Antibody Fv variants against an XRE family transcriptional regulator

The target is an XRE family transcriptional regulator from Clostridium perfringens.

Target sequence: MIMKINNKEYIDKVNELRMLRKRLKLSLKQVGENLNISRSALSQFEAFRATLSNENIKKYERLLEKIQTYR

Starting antibody Fv, VH and VL, with residues numbered sequentially along each chain: VH: EVQLVESGGSVVQPGRALRLSCAASGITDDESLDYWVRQAPGKGLEWLGVIKSDGGDKYYADSVKGRFTISRDNSKNTLYLQMNSLRIEDTAVYYCAKETMPGFIVSYGLDVWGQGTTVTVSS VL: QSVLTQPRSVSGSPGQSVTISCTGTSSDIGDYYQVSWYQQHPGKAPKFMIYDDSKRPSGVPDRFSGSKSGNTASLIISGLQAEDEADYYCSSLLTPVTIVFGGGTQLTVL

Here is the predicted structure of the unmutated complex.
């Protein structure tokens, strides 16, 4: 049911977010609490099984950028 | 809970230098950003700059870049603002502030403030 | 010079509601730039009232609320009380480290 994502730019964006989250040692729970998004929805997003809204993708990106300024 | 107390404000002549201090209490080795903000008499709030808690990266507003320096002494848990070449328009109450992540929730704003210290630059 | 525009003053009577606006460009406020609101009583430090557009810090009464639509953020204060008389500032987090403040709004209660 969940569409396979075959847009290279989108795939690169999702992988960049996942890799940066892991490098910053942030759990899906921590990201979810900041964005008010369920852990399941984020897990499915990172596995290319579901999408997030463009707004939520931008918020995820902004969260990671912000966490980097603390570290 | 974090508390911030500024000190070092005084009356000085134009062209002089002054160093402000901001002592933090109730802080452990937590993740935060430290800010300086000023407010001229009867005016609004003006962001001056920011420093990471490890004393590394620093960023300044164009209005003070090259004249003001932010620094930190982590052994004393104290933030500093070195103000050089002071001008009459630098007259203001100077606040230190923090952006913190209570419970790992990013504040995206200045959630902790000191009470301010007053700097008056006059002839 | 503030890039965030707030009304110079607003007023209301006890028990009423008021809205304080904060308008910028899409590059100053937008769907993903975080807006905060601060309350400042005369001679006091600013107090953190609203963050991330609409969230309330612990200890802030729920009669304070925030919203954002397009390039305008709003602070809504319901059930006005005399102690709400203060200056209010919006801010936007333009980069991970850069904050800009609005010019401030003086709220008068009666």
């Amino acid at each position: 049911m969940i569409m396979k994502i075959n847009n290279k730019e989108y795939i690169d964006k999702v992988n960049e977010l996942r890799m940066l989250r892991k490098r910053l040692k942030l759990s899906l729970k921590q990201v979810g609490e900041n964005l008010n998004i369920s852990r399941s929805a984020l897990s499915q997003f990172e596995a290319f099984r579901a999408t997030l809204s463009n707004e939520n993708i931008k918020k995820y990106e902004r969260l990671l950028e912000k966490i980097q300024t603390y570290r | 809970e974090v508390q911030l107390v500024e000190s070092g404000g005084s009356v000085v002549q134009p062209g002089r230098a002054l160093r402000l201090s901001c002592a933090a209490s109730g802080i452990t080795d937590d993740e935060s950003l430290d800010y300086w903000v000023r407010q001229a008499p009867g005016k609004g709030l003006e962001w001056l700059g920011v420093i990471k808690s490890d004393g590394g990266d620093k960023y300044y507003a164009d209005s003070v870049k090259g004249r003001f320096t932010i620094s930190r002494d982590n052994s004393k848990n104290t933030l500093y603002l070195q103000m050089n070449s002071l001008r009459i328009e630098d007259t203001a109450v100077y606040y230190c502030a923090k952006e913190t992540m209570p419970g790992f929730i990013v504040s995206y704003g200045l959630d902790v403030w000191g009470q301010g210290t007053t700097v008056t630059v006059s002839s | 010079q503030s890039v965030l525009t707030q009304p110079r003053s607003v007023s209301g009577s006890p028990g009423q509601s008021v809205t304080i606006s904060c308008t910028g460009t899409s590059s100053d406020i937008g769907d993903y730039y975080q807006v905060s609101w601060y309350q400042q009583h005369p001679g006091k430090a600013p107090k953190f009232m609203i963050y991330d557009d609409s969230k309330r810090p612990s200890g802030v009464p729920d009669r304070f609320s925030g919203s954002k639509s397009g390039n305008t953020a709003s602070l809504i204060i319901s059930g006005l009380q005399a102690e709400d008389e203060a200056d209010y500032y919006c801010s936007s987090l333009l980069t991970p480290v850069t904050i800009v403040f609005g010019g401030g709004t003086q709220l008068t209660v009666l």

All structures and all effects on binding described here were computed by a structure prediction model; none was measured in a laboratory.

1. The first variant changed the starting design, which was the current lead, at two places: VH E99->I in CDR-H3 and VL Q34->E in CDR-L1. VH E99 formed a salt bridge with target K66 and lay against target Y70, while VL Q34 hydrogen-bonded to target R62. Once both mutations were in the sequence, predicted affinity was far lower, and the current lead stayed. The model could not place the variant reliably, so its new contacts are unknown. A likely cost was the loss of the negative charge facing K66, since isoleucine cannot form a salt bridge, but the two mutations were not separated.

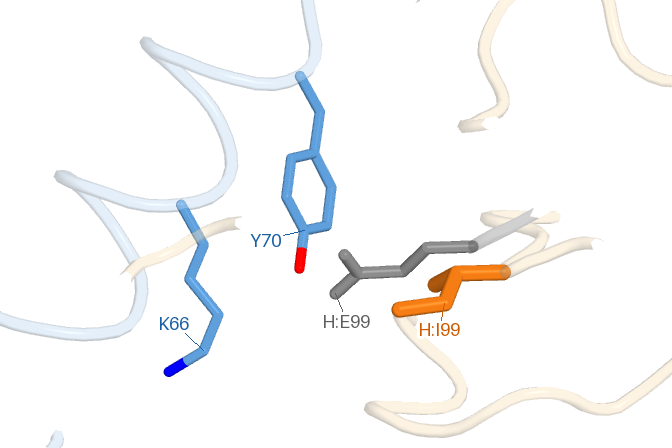
Close-up of VH E99->I near target K66 and Y70, with the old side chain in gray, the new one in orange and the target's residues in blue. Here and below, any dashes link polar atoms that lie close in one sampled model; only those that persist from model to model count as bonds in the text.

2. The next variant replaced two lysines with tyrosine: VH K52->Y in CDR-H2 and VL K55->Y in CDR-L2. The VH K52 side chain sat against target T69 and hydrogen-bonded to the backbone of target R71; the VL K55 side chain did the same to the backbone of target N34. In the presence of K52->Y and K55->Y, predicted binding to the target appeared greatly diminished, and the current lead was kept. No dependable placement came out of the model, so the contacts cannot say which mutation did the harm. Tyrosine is bulkier than lysine and uncharged, and one or both sites may not have accommodated that.

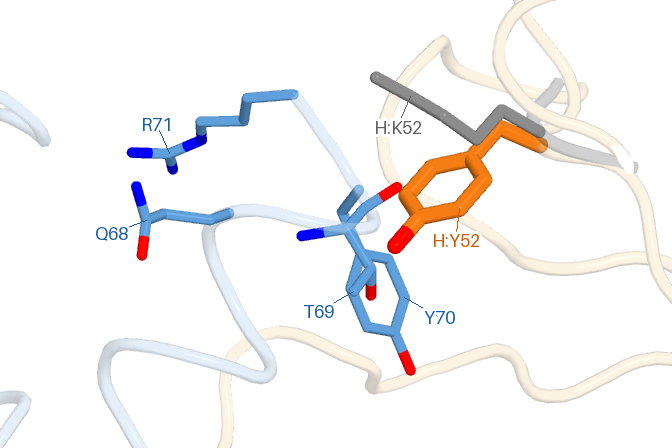
Close-up of VH K52->Y, laid onto the earlier design's pose, near target Q68, T69, Y70 and R71.

3. This variant combined VH F104->G in CDR-H3 with VL P96->S in CDR-L3. The VH F104 side chain rested on target Q30, and its backbone hydrogen-bonded to target N34. VL P96 lay against target E65, K66 and T69, with a backbone hydrogen bond to K66. For the F104->G, P96->S variant, predicted binding affinity held about steady, so the current lead did not change. Both backbone hydrogen bonds survived, and VL S96 gained a hydrogen bond to T69 in place of proline's packing. That exchange may have roughly balanced out.

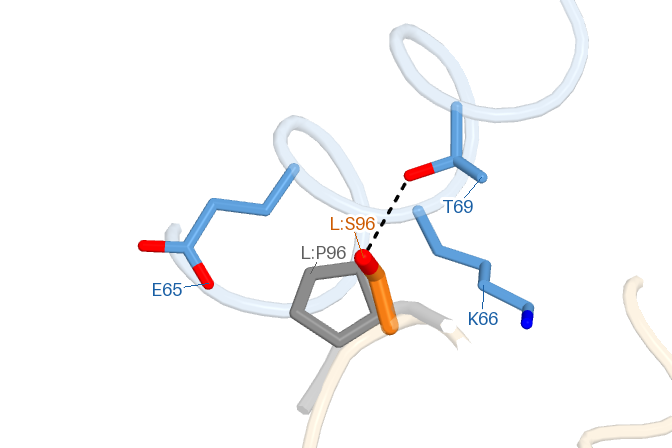
Close-up of VL P96->S near target E65, K66 and T69.

4. Here VH Y108->W in CDR-H3 and VL D31->G in CDR-L1 were examined together. VH Y108 lay against target K66, and VL D31 only grazed target E55 and K59. Predicted binding to the target was enhanced by the pair, which became the current lead. VH W108 now covered target R62 and L63 as well as K66, while VL G31 still only grazed E55 and K59. The larger aromatic surface of tryptophan is the likelier source of the gain, though the glycine's share was not isolated.

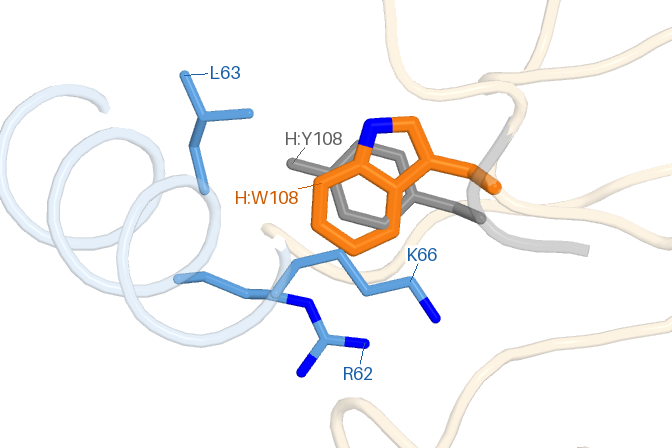
Close-up of VH Y108->W near target R62, L63 and K66.

5. The mutations were VH L33->P in CDR-H1 and VL Y33->R in CDR-L1. VH L33 sat against target T69 and Y70, and VL Y33 against target R62. Once L33->P and Y33->R were in the sequence, predicted affinity was lower, and the current lead remained. VH P33 kept Y70 but lost T69, VH K52 lost its hydrogen bond to the backbone of R71, and VH S32 picked up contact with Y70. VL R33 ended up close to R62, where two positive charges would be expected to repel each other.

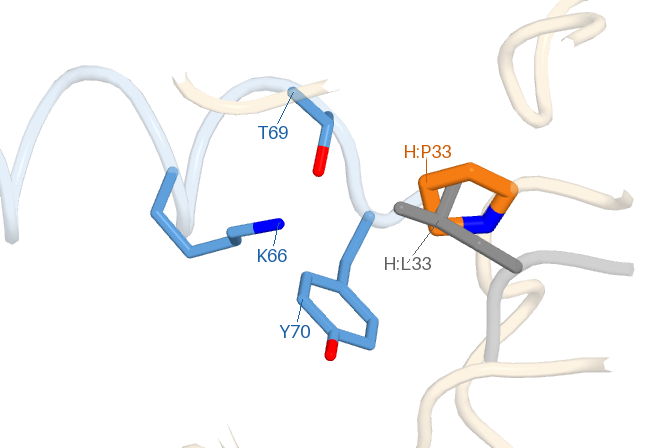
Close-up of VH L33->P near target K66, T69 and Y70.

6. A single mutation was made in CDR-H3, VH V106->G. V106 hydrogen-bonded through its backbone to target N34, and its side chain lay against target K66 and I67. In the presence of V106->G, predicted binding to the target appeared greatly diminished, and the current lead was retained. The model gave no trustworthy position for the variant. Glycine has no side chain to cover K66 and I67, so lost hydrophobic contact is a reasonable explanation.

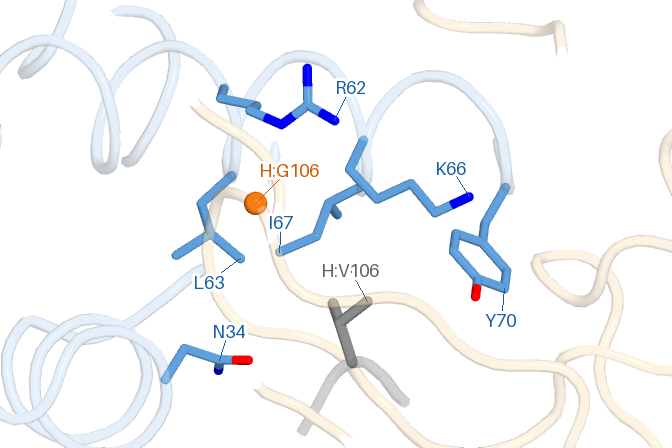
Close-up of VH V106->G, laid onto the earlier design's pose, near target N34, R62, L63, K66, I67 and Y70.

7. This variant carried VL L94->D in CDR-L3, where the leucine made only marginal contact with target R62. For the L94->D variant, predicted binding affinity declined, and the current lead stood. VL D94 had no lasting contact with the target. Elsewhere, VH E31 and E99 both came away from target Y70 and VH K52 lost its hydrogen bond to the backbone of R71. In partial return, VH F104 reached I67, the VH V106 backbone hydrogen-bonded to K66, and VL D53 formed a salt bridge with K59. Putting a charge where a hydrophobic side chain had been may have unsettled the loop.

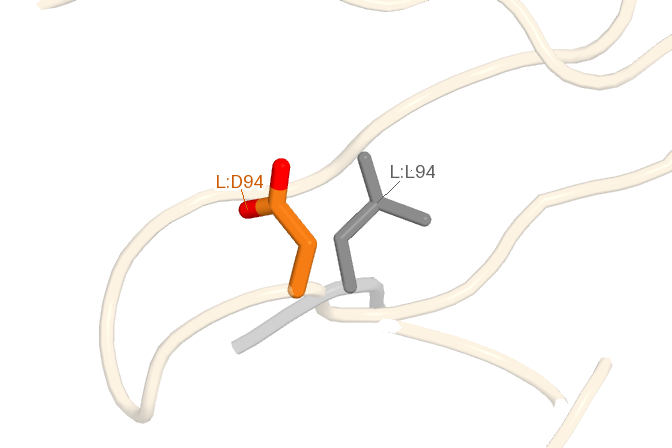
Close-up of VL L94->D, with no target residue close enough to be drawn.

8. Here VH S32->N in CDR-H1 and VL L93->Y in CDR-L3 were examined. VH S32 had slight contact with target Y70, and VL L93 held target R62 through a backbone hydrogen bond. Predicted binding to the target was more or less unaffected by them, and the current lead was not replaced. VH N32 touched Y70 as lightly as before and VL Y93 kept the backbone bond, although VH W108 lost contact with L63. Because the bond at position 93 comes from the backbone, the change of side chain there probably mattered little.

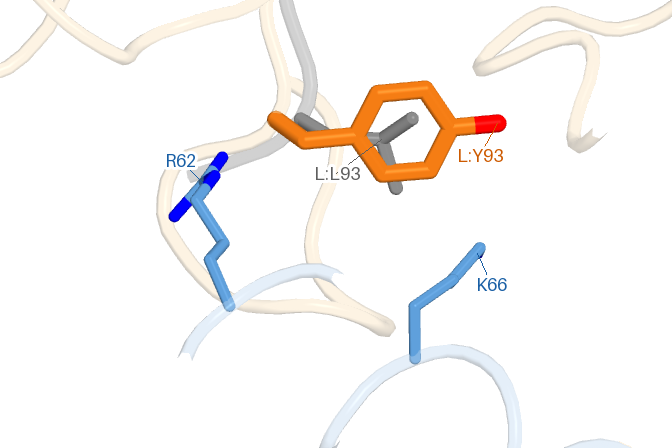
Close-up of VL L93->Y near target R62 and K66.

9. Position 94 of VL was changed again, this time as the single mutation L94->M. The leucine still made only marginal contact with target R62. Once L94->M was in the sequence, predicted affinity was about unchanged, and the current lead was kept. VL M94 had no steady contact with the target. Methionine is uncharged and hydrophobic like leucine, which may be why it was tolerated.

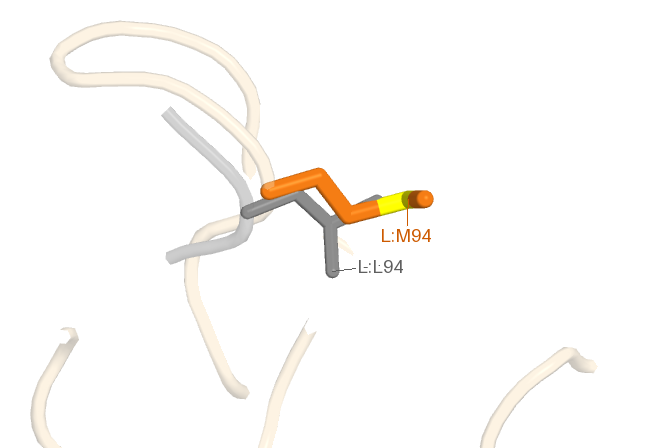
Close-up of VL L94->M, with no target residue close enough to be drawn.

10. VH F104->G returned, now with VL Y32->S in CDR-L1. VH F104 lay against target L26 and Q30 and hydrogen-bonded through its backbone to target N34; VL Y32 covered target K58, K59 and R62. In the presence of F104->G and Y32->S, predicted binding to the target appeared nearly unaffected, and the current lead did not move. VH G104 kept the backbone bond to N34, while VL S32, being much smaller, reached only R62. The lost side-chain contacts at both positions were apparently not critical.

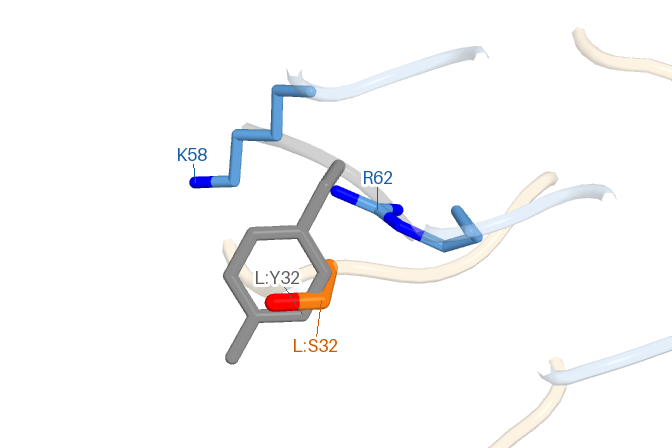
Close-up of VL Y32->S near target K58 and R62, with the old binder laid onto the new pose.

11. VH K52->Y was tried once more, this time alongside VL L93->E. VH K52 lay against target T69 and hydrogen-bonded to the backbone of target R71, and VL L93 made its backbone hydrogen bond to target R62. For the K52->Y, L93->E variant, predicted binding affinity held roughly steady, leaving the current lead in place. VH Y52 kept T69 but lost the bond to R71. VL E93 kept its backbone bond and added a salt bridge with K66, VH S53 hydrogen-bonded to the backbone of Y70, and VH E99 lay against K66. The new salt bridge, between opposite charges, may have offset the lysine's loss.

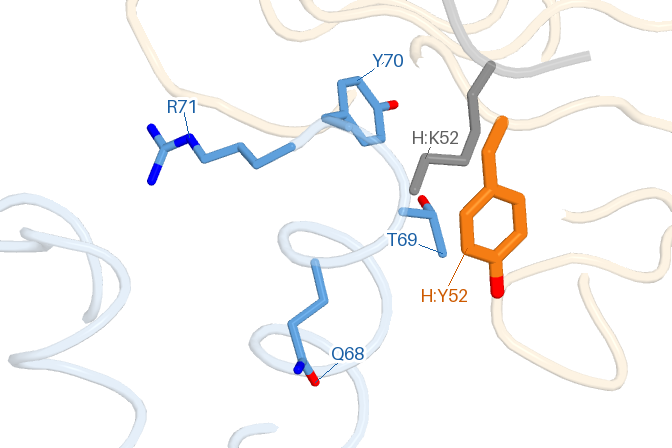
Close-up of VH K52->Y near target Q68, T69, Y70 and R71.

12. Here VH V106->I in CDR-H3 and VL T95->I in CDR-L3 were examined. VH V106 made its backbone hydrogen bond to target N34 and lay against target K66 and I67; VL T95 hardly met target R62. Predicted binding to the target was greatly diminished by the pair, and the current lead remained. Yet VH I106 kept every contact and added L63, and VL I95 gained R62 and E65. The contacts therefore do not explain the drop, nor show which mutation caused it.

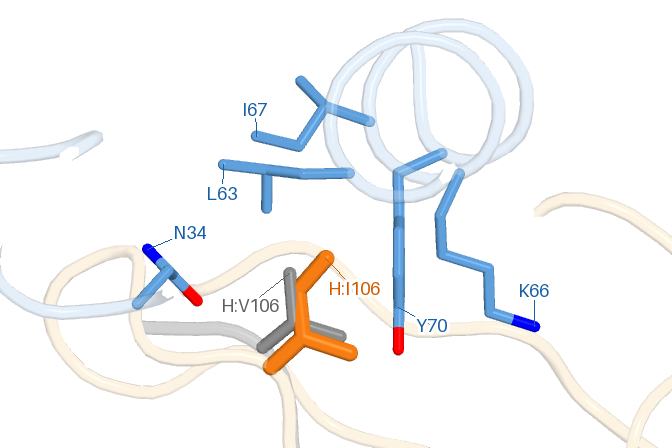
Close-up of VH V106->I near target N34, L63, K66, I67 and Y70.

13. Two neighbors in CDR-L1 were changed, VL Y32->W and VL Y33->R. Y32 covered target K58, K59 and R62, and Y33 lay against R62. Once both mutations were in the sequence, predicted affinity was far lower, and the current lead was retained. VL W32 lost K59, VL R33 had only faint contact with R62, and VH E31 came away from target Y70. As before, an arginine facing R62 would bring like charges together, though the tryptophan's part is unresolved.

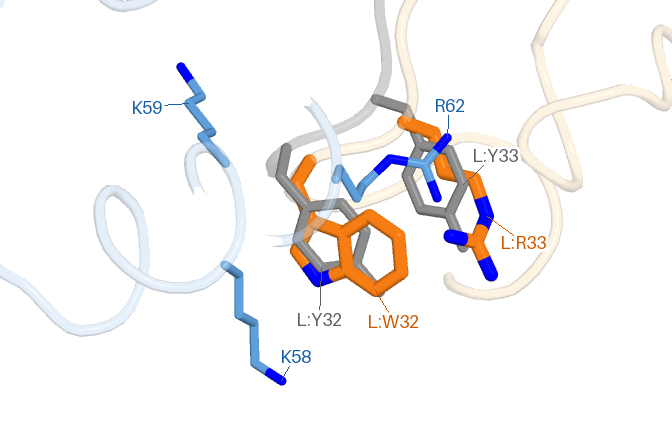
Close-up of VL Y32->W and Y33->R near target K58, K59 and R62.

14. The mutation was VL P96->T, alone. P96 lay against target E65 and K66, with a backbone hydrogen bond to K66. In the presence of P96->T, predicted binding to the target appeared enhanced, and this variant became the current lead. VL T96 kept all those contacts and added both packing and a hydrogen bond to target T69, while VL V97 lost its contact with T69. Threonine's hydroxyl suits a polar neighbor such as T69, which probably accounts for the gain.

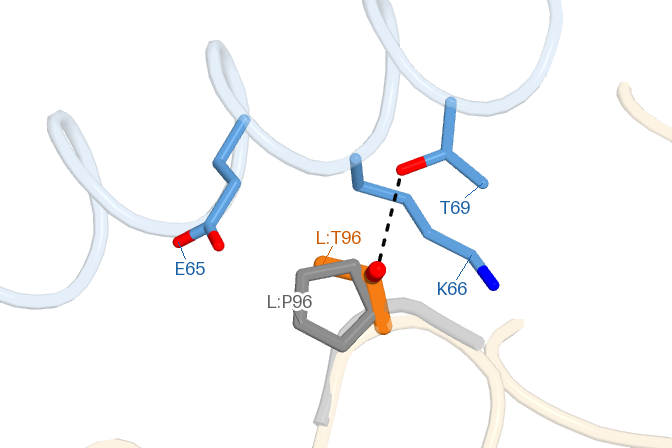
Close-up of VL P96->T near target E65, K66 and T69.

15. This variant put back the original aspartate with VL G31->D and added VL T95->I again. G31 only grazed target E55 and K59, and T95 only grazed target R62. For the G31->D, T95->I variant, predicted binding affinity declined, and the current lead stayed. Both new residues still touched the target only lightly. The visible losses lay elsewhere: VL T96 lost its hydrogen bond to T69, VH L33 its contact with T69, and VL Y32 its contact with K59, while VH V106 gained I67. An aspartate near E55 places two negative charges close together, which may have contributed.

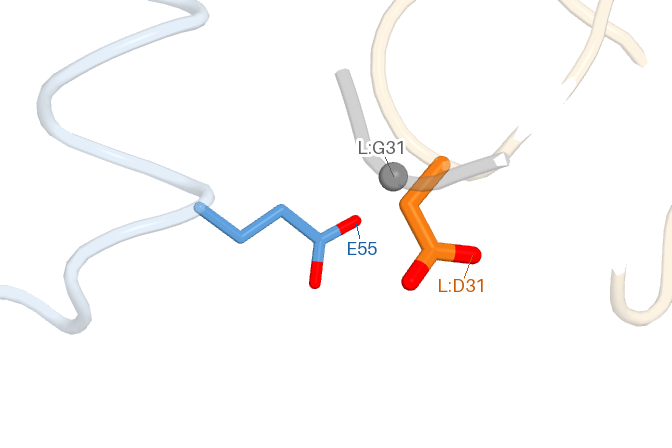
Close-up of VL G31->D near target E55.

16. Here VH E31->M in CDR-H1 was examined; in the current lead, E31 made only light contact with target Y70. Predicted binding to the target was about unaffected by it, and the current lead was kept. VH M31 lay more fully against Y70 and VH V106 gained I67, but VH K52 lost its hydrogen bond to the backbone of R71. Hydrophobic contact with the tyrosine ring may have made up for that loss.

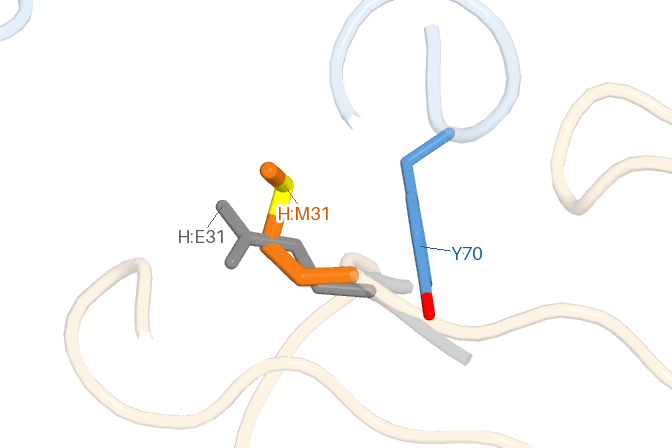
Close-up of VH E31->M near target Y70.

17. VH F104->G appeared again, paired with VH S107->I, also in CDR-H3. F104 lay against target Q30 and hydrogen-bonded through its backbone to target N34, while S107 had no steady contact with the target. Once F104->G and S107->I were in the sequence, predicted affinity was higher, and this variant became the current lead. VH G104 kept the bond to N34, and I107 still made no steady contact. Around them, VH K52 reached R71, VH E99 hydrogen-bonded to Y70 and VH V106 met I67, while VH W108 lost L63. The gain probably came through these neighbors, but the contacts do not show how, or which mutation mattered more.

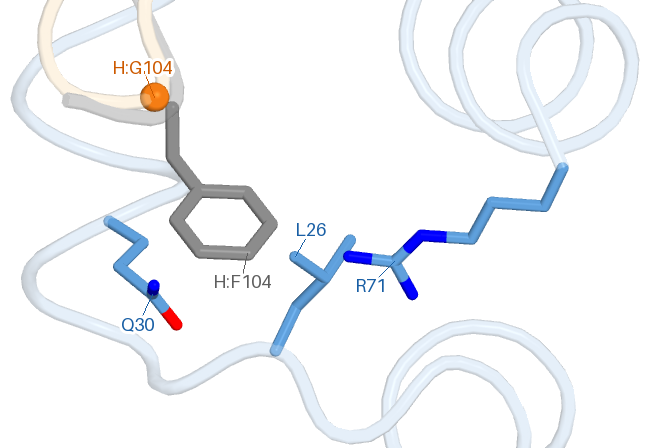
Close-up of VH F104->G near target L26, Q30 and R71.

The best design overall was this last variant, which carries VH F104->G, S107->I and Y108->W with VL D31->G and P96->T. Its predicted binding was far better than that of the starting design.

Final design, VH and VL: VH: EVQLVESGGSVVQPGRALRLSCAASGITDDESLDYWVRQAPGKGLEWLGVIKSDGGDKYYADSVKGRFTISRDNSKNTLYLQMNSLRIEDTAVYYCAKETMPGGIVIWGLDVWGQGTTVTVSS VL: QSVLTQPRSVSGSPGQSVTISCTGTSSDIGGYYQVSWYQQHPGKAPKFMIYDDSKRPSGVPDRFSGSKSGNTASLIISGLQAEDEADYYCSSLLTTVTIVFGGGTQLTVL

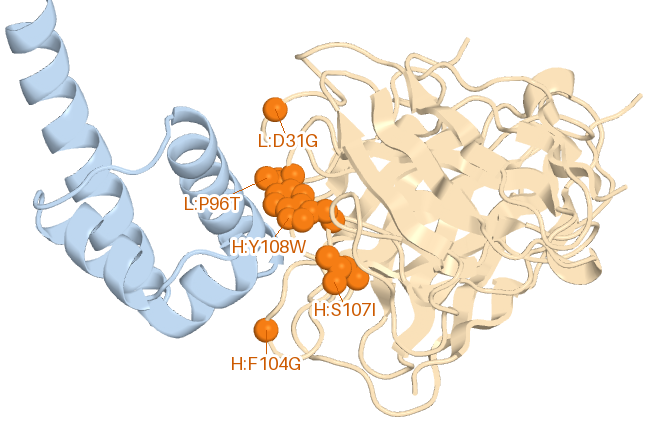
The whole final complex, with the target in pale blue, the binder in pale orange and the side chains that differ from the start as orange spheres.

What this target wants from a binder, as far as the predictions go, is a CDR-H3 that covers the helix around K66 and a light chain that respects its positive charges. At VH 106 they favored valine: glycine alone was very costly, and isoleucine did badly in a pair that leaves its own effect uncertain. At VH 108 a broad aromatic, tryptophan, was favored over tyrosine. At VH 99 an acid facing K66 looked worth keeping, though its loss was tested only in a pair. VH 104 needed little more than its backbone bond to N34, and glycine was accepted there each time.

On the light chain, threonine at VL 96 was favored for reaching T69 while holding K66. VL 33 is best left as tyrosine, since both variants with arginine there, beside R62, did worse, each with a second mutation. VL 93 works through its backbone and tolerated varied side chains, whereas VL 94 accepted methionine but not aspartate. Isoleucine at VL 95 is best avoided for now, having appeared only in variants that lost ground, never alone. VH 52 can apparently give up its lysine in some settings, but replacing it together with VL K55 was very costly.